# Fitting a minibinder to a bacterial carrier domain

How does a small protein hold a surface that is oily in some places and charged in others? Our target, a carrier domain-containing protein from bacteria, presents tryptophan, tyrosine, methionine and leucine among acidic, basic and hydroxyl-bearing side chains. Nonpolar groups gain from being covered, while polar groups give up water at a cost unless they find new partners.

Target sequence: MDEAAIRAEVLQALKTVAPEIDPATLRGDRVLREEVDLDSMDWLRFLTLLHQRLGVSIPEEDYWRFERLDDLVGYLLPRLA

Starting minibinder, 82 residues: SPSELERKVKFLVDLVNDFAKKKEISEEDAEYVKAQLQELAKIPEGDEKYIKIVADLIKFLKEKLPGFPELIKTVEKILKVN

A model of the two together, with the target as the first chain:
């Protein structure tokens, strides 16, 4: 998958967990949880959903690293080649 | 590095604050957990004191949040040293 397709999948998973968001307003270089009012359970559901849909392991030990949309896309890109 | 550990602690404090807002954990218990997390930020990973605080914290969370095993696993995985 290319970067644009991965970004679209990430945004689609986010929309599933938080249906009220407008993906077009989200910037990849900003802290995602500051742009989207996600509680901790919704955040965990979102990461689980990405794993299920993309088949890429997202280790719990690294959840703290994924502050921005760009962090997730950068993690996924080399693993979805 | 202390910067990495500080980021880990911030992420976990935010998690605990969210649980307290939802009343899933008492404010008193949330304050205890956050205090323990802040202590960890001052201690090198792998130190015997660090390891003991993490073990005690995980035991406390299992007692107070038994319905949230994935949260407890996330806390353990973020704080665990090899």
């Amino acid at each position: 998958m290319d970067e644009a397709a991965i970004r679209a999948e990430v945004l689609q998973a986010l929309k599933t967990v938080a249906p009220e968001i407008d993906p077009a307003t989200l910037r990849g270089d900003r802290v995602l949880r500051e742009e989207v009012d996600l509680d901790s359970m919704d955040w965990l559901r979102f990461l689980t959903l990405l794993h299920q849909r993309l088949g890429v392991s997202i280790p719990e030990e690294d959840y703290w690293r994924f502050e921005r949309l760009d962090d997730l896309v950068g993690y996924l890109l080399p693993r979805l080649a | 590095s202390p910067s990495e550990l500080e980021r880990k602690v911030k992420f976990l404090v935010d998690l605990v604050n969210d649980f307290a807002k939802k009343k899933e954990i008492s404010e008193e218990d949330a304050e205890y957990v956050k205090a323990q997390l802040q202590e960890l930020a001052k201690i090198p990973e792998g130190d015997e004191k660090y390891i003991k605080i993490v073990a005690d914290l995980i035991k406390f969370l299992k007692e107070k949040l038994p319905g949230f095993p994935e949260l407890i696993k996330t806390v353990e995985k973020i704080l665990k040293v090899n």

The binder faces the target with helices 1 and 4. Each design alters the template, meaning the best sequence so far, and is compared with it. All structures and outcomes here are computed by a model that judges the interface, and none is measured.

## 1. K8R and D18N

Q: What happens when K8R and D18N are made together in helix 1?

A: The design is expected to be a weaker binder, and the template stays. In the template, K8 lies against the target's W64, while D18 forms a salt bridge with target R33 and hydrogen bonds to the side chain and backbone of target S40. Asparagine lacks the charge for that bridge, a possible cost. However, the variant has no reliable modelled position, and the two changes cannot be separated.

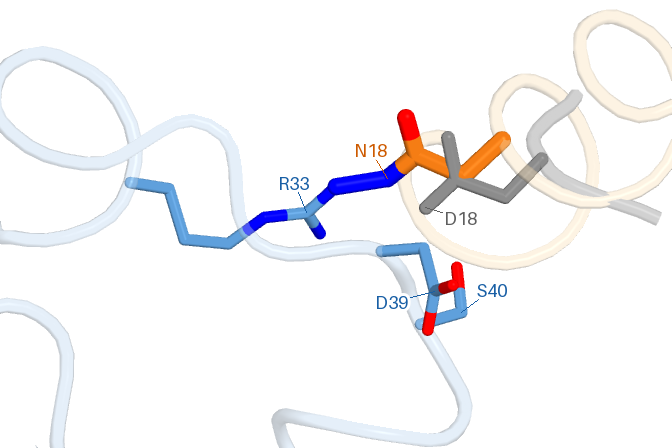
D18N is shown near target R33, D39 and S40, with the old side chain gray, the new one orange and target residues blue. Throughout, dashed lines are the polar contacts of just the one model drawn; only those that persist from model to model count as bonds in the text.

## 2. K77I and I78E

Q: How does helix 4 respond to K77I with I78E?

A: Computed binding goes down sharply, and both changes are dropped. The template's K77 rests on target E60 and E61, and its I78 on target E61 and W64. The pair removes a positive charge and adds a negative one beside those glutamates. Repulsion is a reasonable inference, though the model cannot place the variant with confidence.

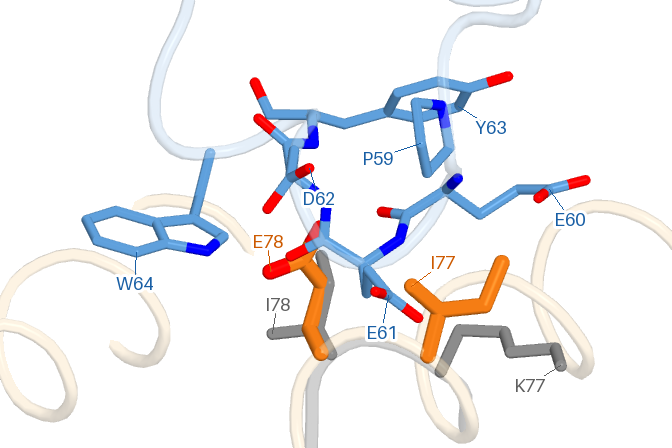
I78E and K77I are shown near target E60, E61, Y63 and W64, with the variant laid onto the earlier design's pose.

## 3. F19M and I78N

Q: What about F19M in helix 1, combined with I78N in helix 4?

A: The pair is predicted to be strongly deleterious and is not kept. Binder F19 originally touches target M41, and no dependable arrangement emerges to show what methionine does there. Asparagine at 78 is uncharged, so repulsion cannot explain this result. Losing a nonpolar partner for target W64 might, although F19M could contribute.

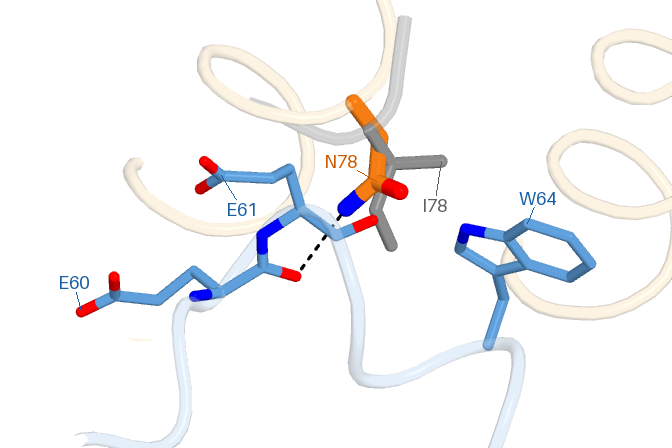
I78N is shown near target E60, E61 and W64.

## 4. R7Y and K77N

Q: Each helix gives up a positive charge with R7Y and K77N. What follows?

A: A weaker binder is expected, so the template stands. Its R7 lies along target W64 and forms a salt bridge with target E67, while K77 sits by target E60 and E61. Tyrosine and asparagine may complement this acidic area less well, but the variant's placement is too uncertain to confirm that.

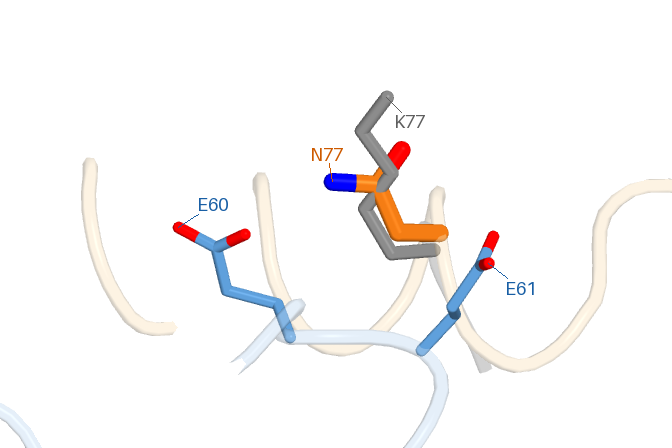
K77N is shown near target E60 and E61.

## 5. R7V

Q: What does R7V do by itself?

A: Computed binding falls, and R7 stays. Arginine offers a long, flat-ended side chain to target W64 and a charge to target E67. Valine is short and uncharged. The model gives no trustworthy new contacts, but this single change shows that position 7 matters, probably through reach, charge or both.

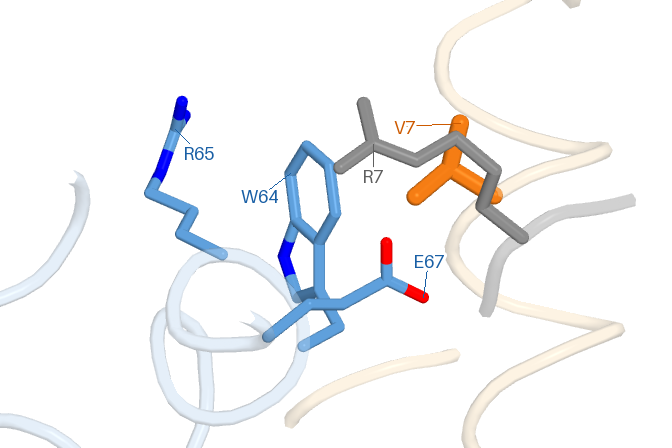
R7V is shown near target W64, R65 and E67.

## 6. K8E and I78R

Q: Suppose helix 1 takes K8E while helix 4 takes I78R?

A: This is expected to be a much weaker binder, and it is set aside. Both original residues touch target W64, and the variant finds no convincing fit. Arginine might seem suited to the nearby target E61, yet acidic, neutral polar and basic replacements at 78 have now all accompanied large predicted losses. That suggests a need for a nonpolar residue, although each came with a second change.

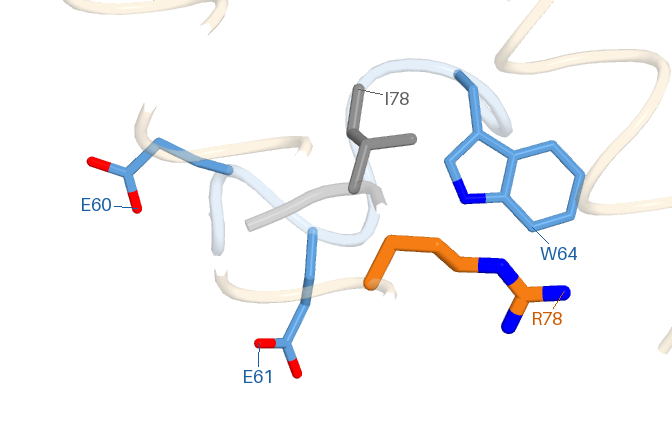
I78R is shown near target E60, E61 and W64, with the variant laid onto the earlier design's pose.

## 7. R7E and T74W

Q: How does a charge reversal, R7E, fare alongside the bulkier T74W?

A: Together they are predicted to be deleterious, and neither is carried forward. Glutamate at 7 would face target E67 with a like charge. Tryptophan may crowd the space where the small binder T74 meets target Y63. Both explanations are tentative, since the modelled complex is unreliable.

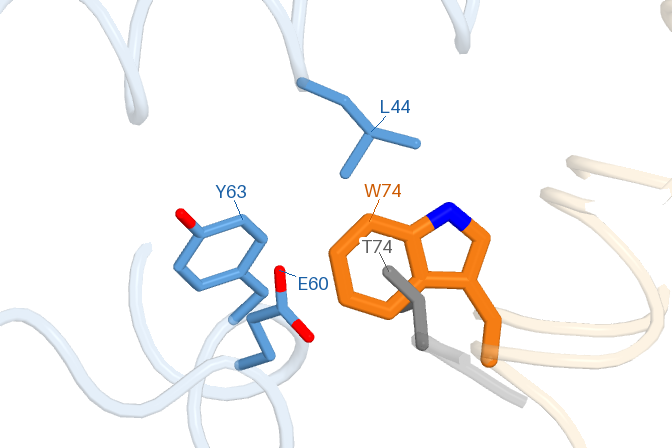
T74W is shown near target L44, E60 and Y63.

## 8. F19L

Q: What is the effect of F19L in helix 1?

A: It is predicted to be neutral, and the template keeps F19. Phenylalanine touches target M41, whereas leucine makes no lasting contact with the target. Binder L71 now meets M41 instead. Either this compensates, or the ring contributes little in the first place.

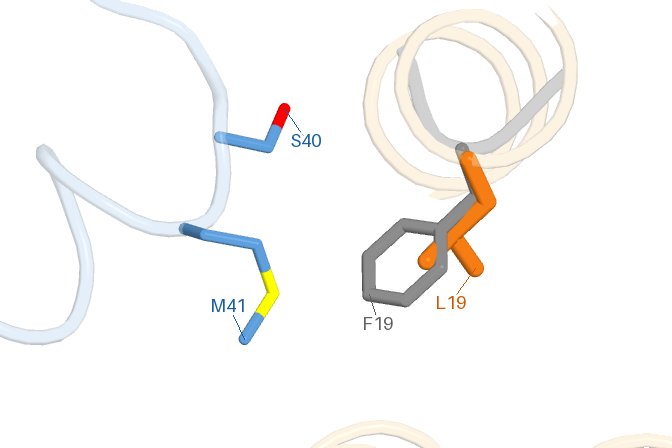
F19L is shown near target S40 and M41.

## 9. F11T and D14E

Q: What comes of F11T and D14E, a turn apart on helix 1?

A: Computed binding drops steeply, and the template is unchanged. Binder F11 nestles against target W43, Y63 and W64, while D14 only grazes target S40. A small, polar threonine could hardly cover those aromatic rings as phenylalanine does. F11T is therefore the likelier cause, though it is not isolated and the variant's position is unresolved.

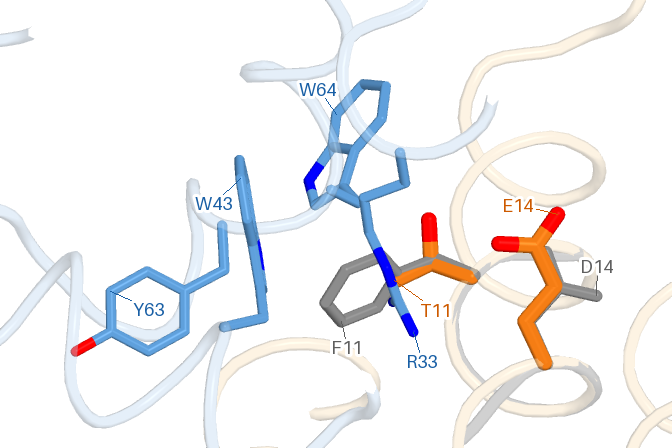
F11T and D14E are shown near target R33, W43, Y63 and W64, with the variant laid onto the earlier design's pose.

## 10. I78V

Q: I78V removes one carbon from helix 4. Does it matter?

A: Computed binding stays about level, and I78 is retained. Valine still touches target E61 and W64. Elsewhere, binder F11 loses contact with target W43, and D18 loses its hydrogen bond to the backbone of target S40, with little net effect. This tolerance supports the inference that position 78 suits a branched, nonpolar side chain.

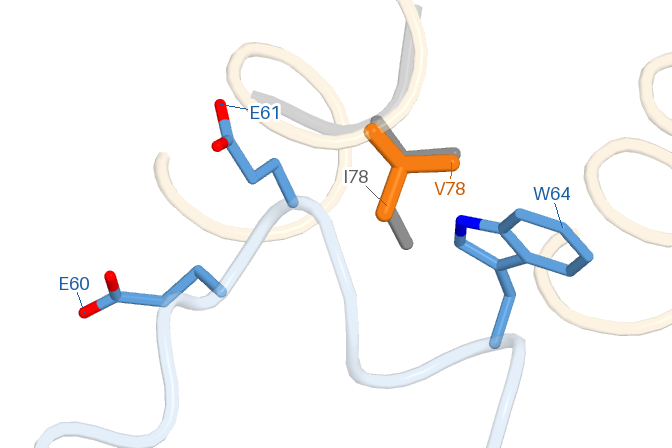
I78V is shown near target E60, E61 and W64.

## 11. K8P and E70Q

Q: What happens with K8P in helix 1 and E70Q in helix 4?

A: The design is expected to be a stronger binder and becomes the template. Binder E70 only brushed target T48, but Q70 hydrogen bonds to it and lies against target L44. A neutral amide plausibly sits more comfortably beside leucine than a carboxylate does.

Proline often disrupts helices, yet P8 keeps the contact that lysine had with target W64. Binder E4 loses both its contact with W64 and its salt bridge to target R65. The new contacts point toward Q70, but the predicted gain belongs to the pair.

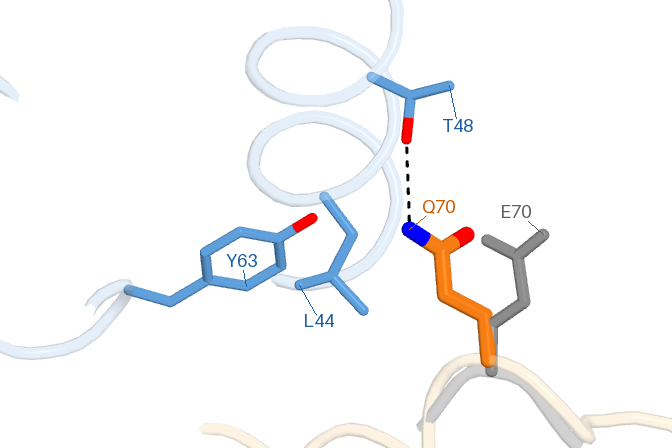
E70Q is shown near target L44, T48 and Y63.

## 12. F68W

Q: What does a larger ring do in a binder loop, with F68W?

A: The change is predicted to be neutral and is not adopted. Either ring rests on target M41. Binder K22 and E24 also come to touch M41, and L15 reaches target L44, while K22 no longer lies snugly against target D39. Extra contacts do not necessarily improve the prediction.

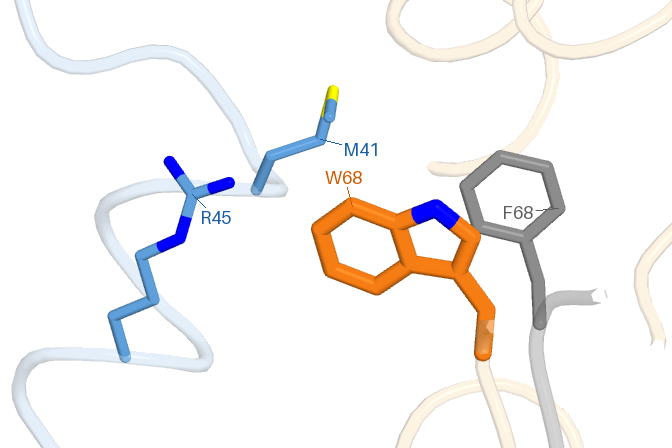
F68W is shown near target M41 and R45.

## 13. D18E

Q: D18E keeps the charge and lengthens the side chain. What is the result?

A: Computed binding goes down, so D18 stays. Glutamate still touches target S40, but the hydrogen bonds to its side chain and backbone disappear, as does the salt bridge with target R33. The extra carbon probably carries the carboxylate out of position. Charge alone is evidently not enough here.

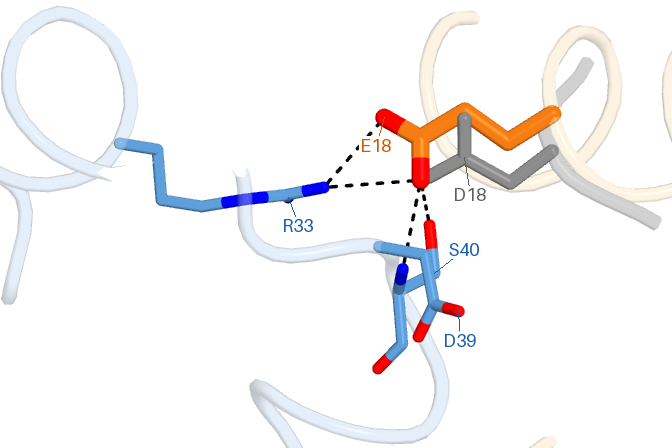
D18E is shown near target R33, D39 and S40.

## 14. D18S and K77A

Q: How do two smaller side chains, D18S and K77A, compare with the template?

A: They are expected to give a weaker binder and are left behind. Serine preserves the hydrogen bonds to target S40 but loses the salt bridge to target R33. Alanine still touches target E60 and E61, without offering a positive charge. Binder L15, K22 and Q70 gain contacts with target L44, M41 and Y63, respectively, but these do not make up the difference. Either lost charge could be responsible.

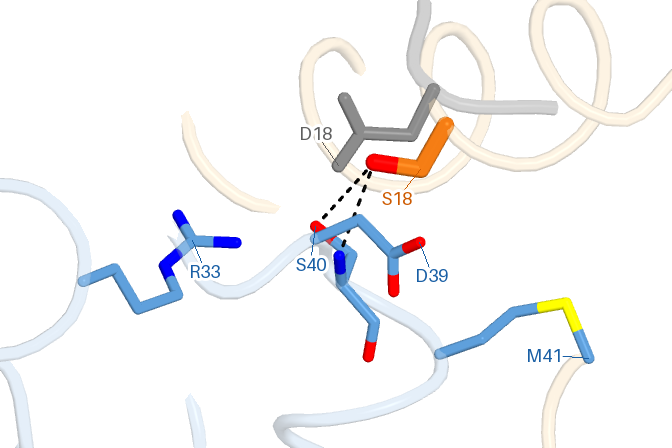
D18S is shown near target R33, D39, S40 and M41.

## 15. F11L and K77F

Q: What if one phenylalanine leaves through F11L and another arrives through K77F?

A: The combination is predicted to be severely deleterious and is discarded, with no credible placement on the target. Leucine is nonpolar but lacks the flat face that F11 offers target W43, Y63 and W64. Meanwhile, K77F puts an oily ring where lysine met the target's glutamates. Both designs that replace F11 show large predicted losses, which suggests, without proving, that its ring matters.

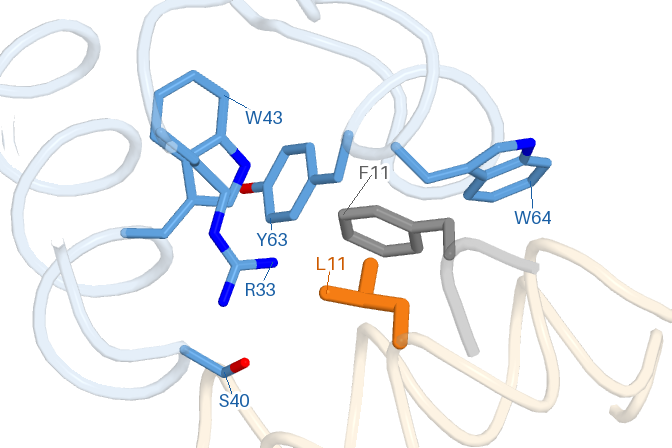
F11L is shown near target R33, S40, W43, Y63 and W64.

## 16. D14W and K73R

Q: What follows from D14W in helix 1 together with K73R in helix 4?

A: Computed binding goes up, and this design becomes the template. Where D14 hardly reached target S40, W14 spreads across target R33, D39, S40 and W43. R73 keeps the contact and salt bridge that lysine made with target E60. The added coverage makes W14 the more plausible source of the gain, though neither change is tested alone.

Binder D18 loses its salt bridge to R33 and now lies near the like-charged D39. That bridge appears dispensable in this setting.

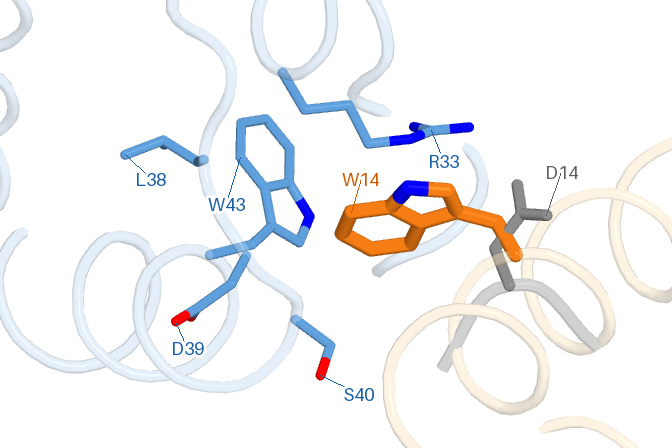
D14W is shown near target R33, L38, D39, S40 and W43.

## 17. R7L and V81L

Q: How do two leucines fare, R7L in helix 1 and V81L in helix 4?

A: A weaker binder is expected, and the template holds. Position 7 touches target W64 before and after, and position 81 likewise keeps target E61, so the contacts do not explain the decline. Losing a positive charge near target E67 would fit the other replacements of R7, although this template shows no salt bridge there.

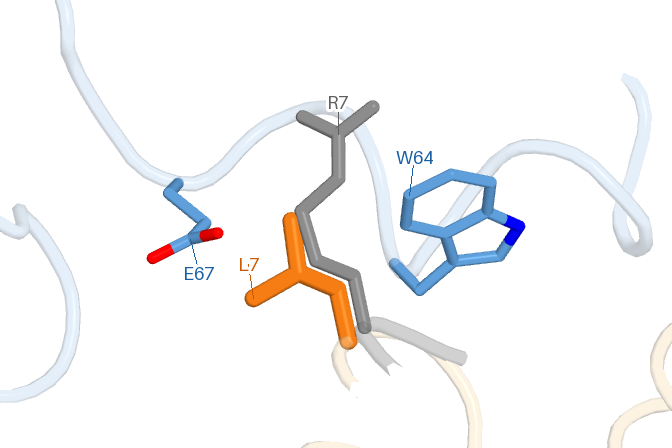
R7L is shown near target W64 and E67.

## 18. F19Q

Q: What happens when F19Q puts an amide in place of a ring?

A: The change is predicted to be beneficial and joins the template. F19 lay against target S40 and M41, whereas Q19 gives up that packing and hydrogen bonds to S40. Leucine, which cannot make such a bond with its side chain, was neutral on an earlier template. Together these results suggest that a polar partner for S40 is worth more here than nonpolar bulk.

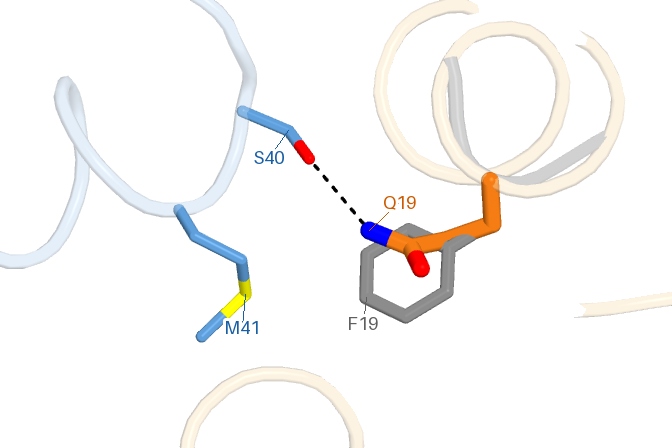
F19Q is shown near target S40 and M41.

## 19. T74V

Q: T74V exchanges a hydroxyl for a methyl in helix 4. What does that do?

A: Computed binding rises, and V74 enters the template. By this stage T74 only skims target L44, E60 and Y63, while valine settles against E60 and Y63. Binder K77 also trades its packing against E60 for a salt bridge with it. Valine probably suits the tyrosine ring by being nonpolar at nearly the same size, whereas the bulky tryptophan was part of a design predicted to be weaker.

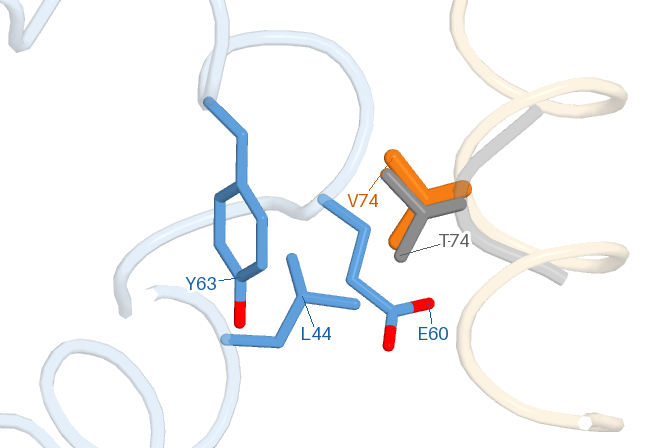
T74V is shown near target L44, E60 and Y63.

## The resulting binder

Design 19 is the best overall, carrying K8P, D14W, F19Q, E70Q, K73R and T74V. It is expected to be a much stronger binder than the starting sequence, and its interface is modelled with confidence.

Final sequence: SPSELERPVKFLVWLVNDQAKKKEISEEDAEYVKAQLQELAKIPEGDEKYIKIVADLIKFLKEKLPGFPQLIRVVEKILKVN

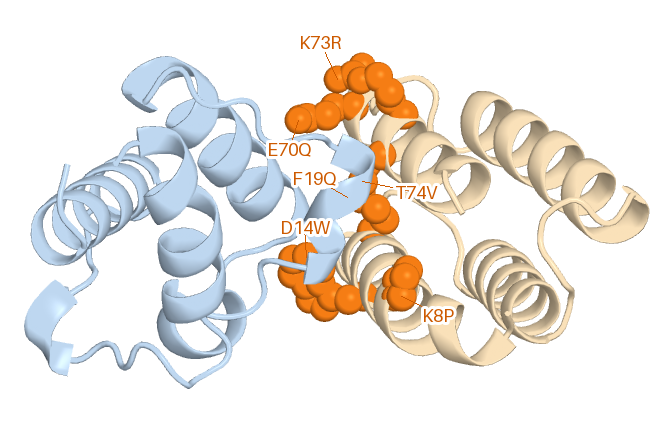
The whole final complex is shown with the target pale blue, the binder pale orange and the side chains that differ from the start as orange spheres.

## What this target wants

The predictions favor nonpolar cover for the target's W43, Y63 and W64. The binder supplies an aromatic ring at 11, a compact valine at 74 and isoleucine or valine at 78. Tryptophan at 14 extends that cover toward target R33 and S40, and proline at 8 touches W64, though each is supported only as part of a pair.

Around this center, they favor well-placed polar groups. Aspartate at 18 and glutamine at 19 hydrogen bond to target S40, and glutamine at 70 to target T48. Binder R7, K22, R73 and K77 meet the target's acids, with R7 pairing with E67, K22 with D39, and the last two with E60.

The clearest changes to avoid are shortening R7 to valine and lengthening D18 to glutamate, each predicted to be deleterious alone. Paired changes also warn against polar or charged residues at 78, losing the ring at 11 and removing the charge at 77. A larger ring at 68 brings no predicted benefit.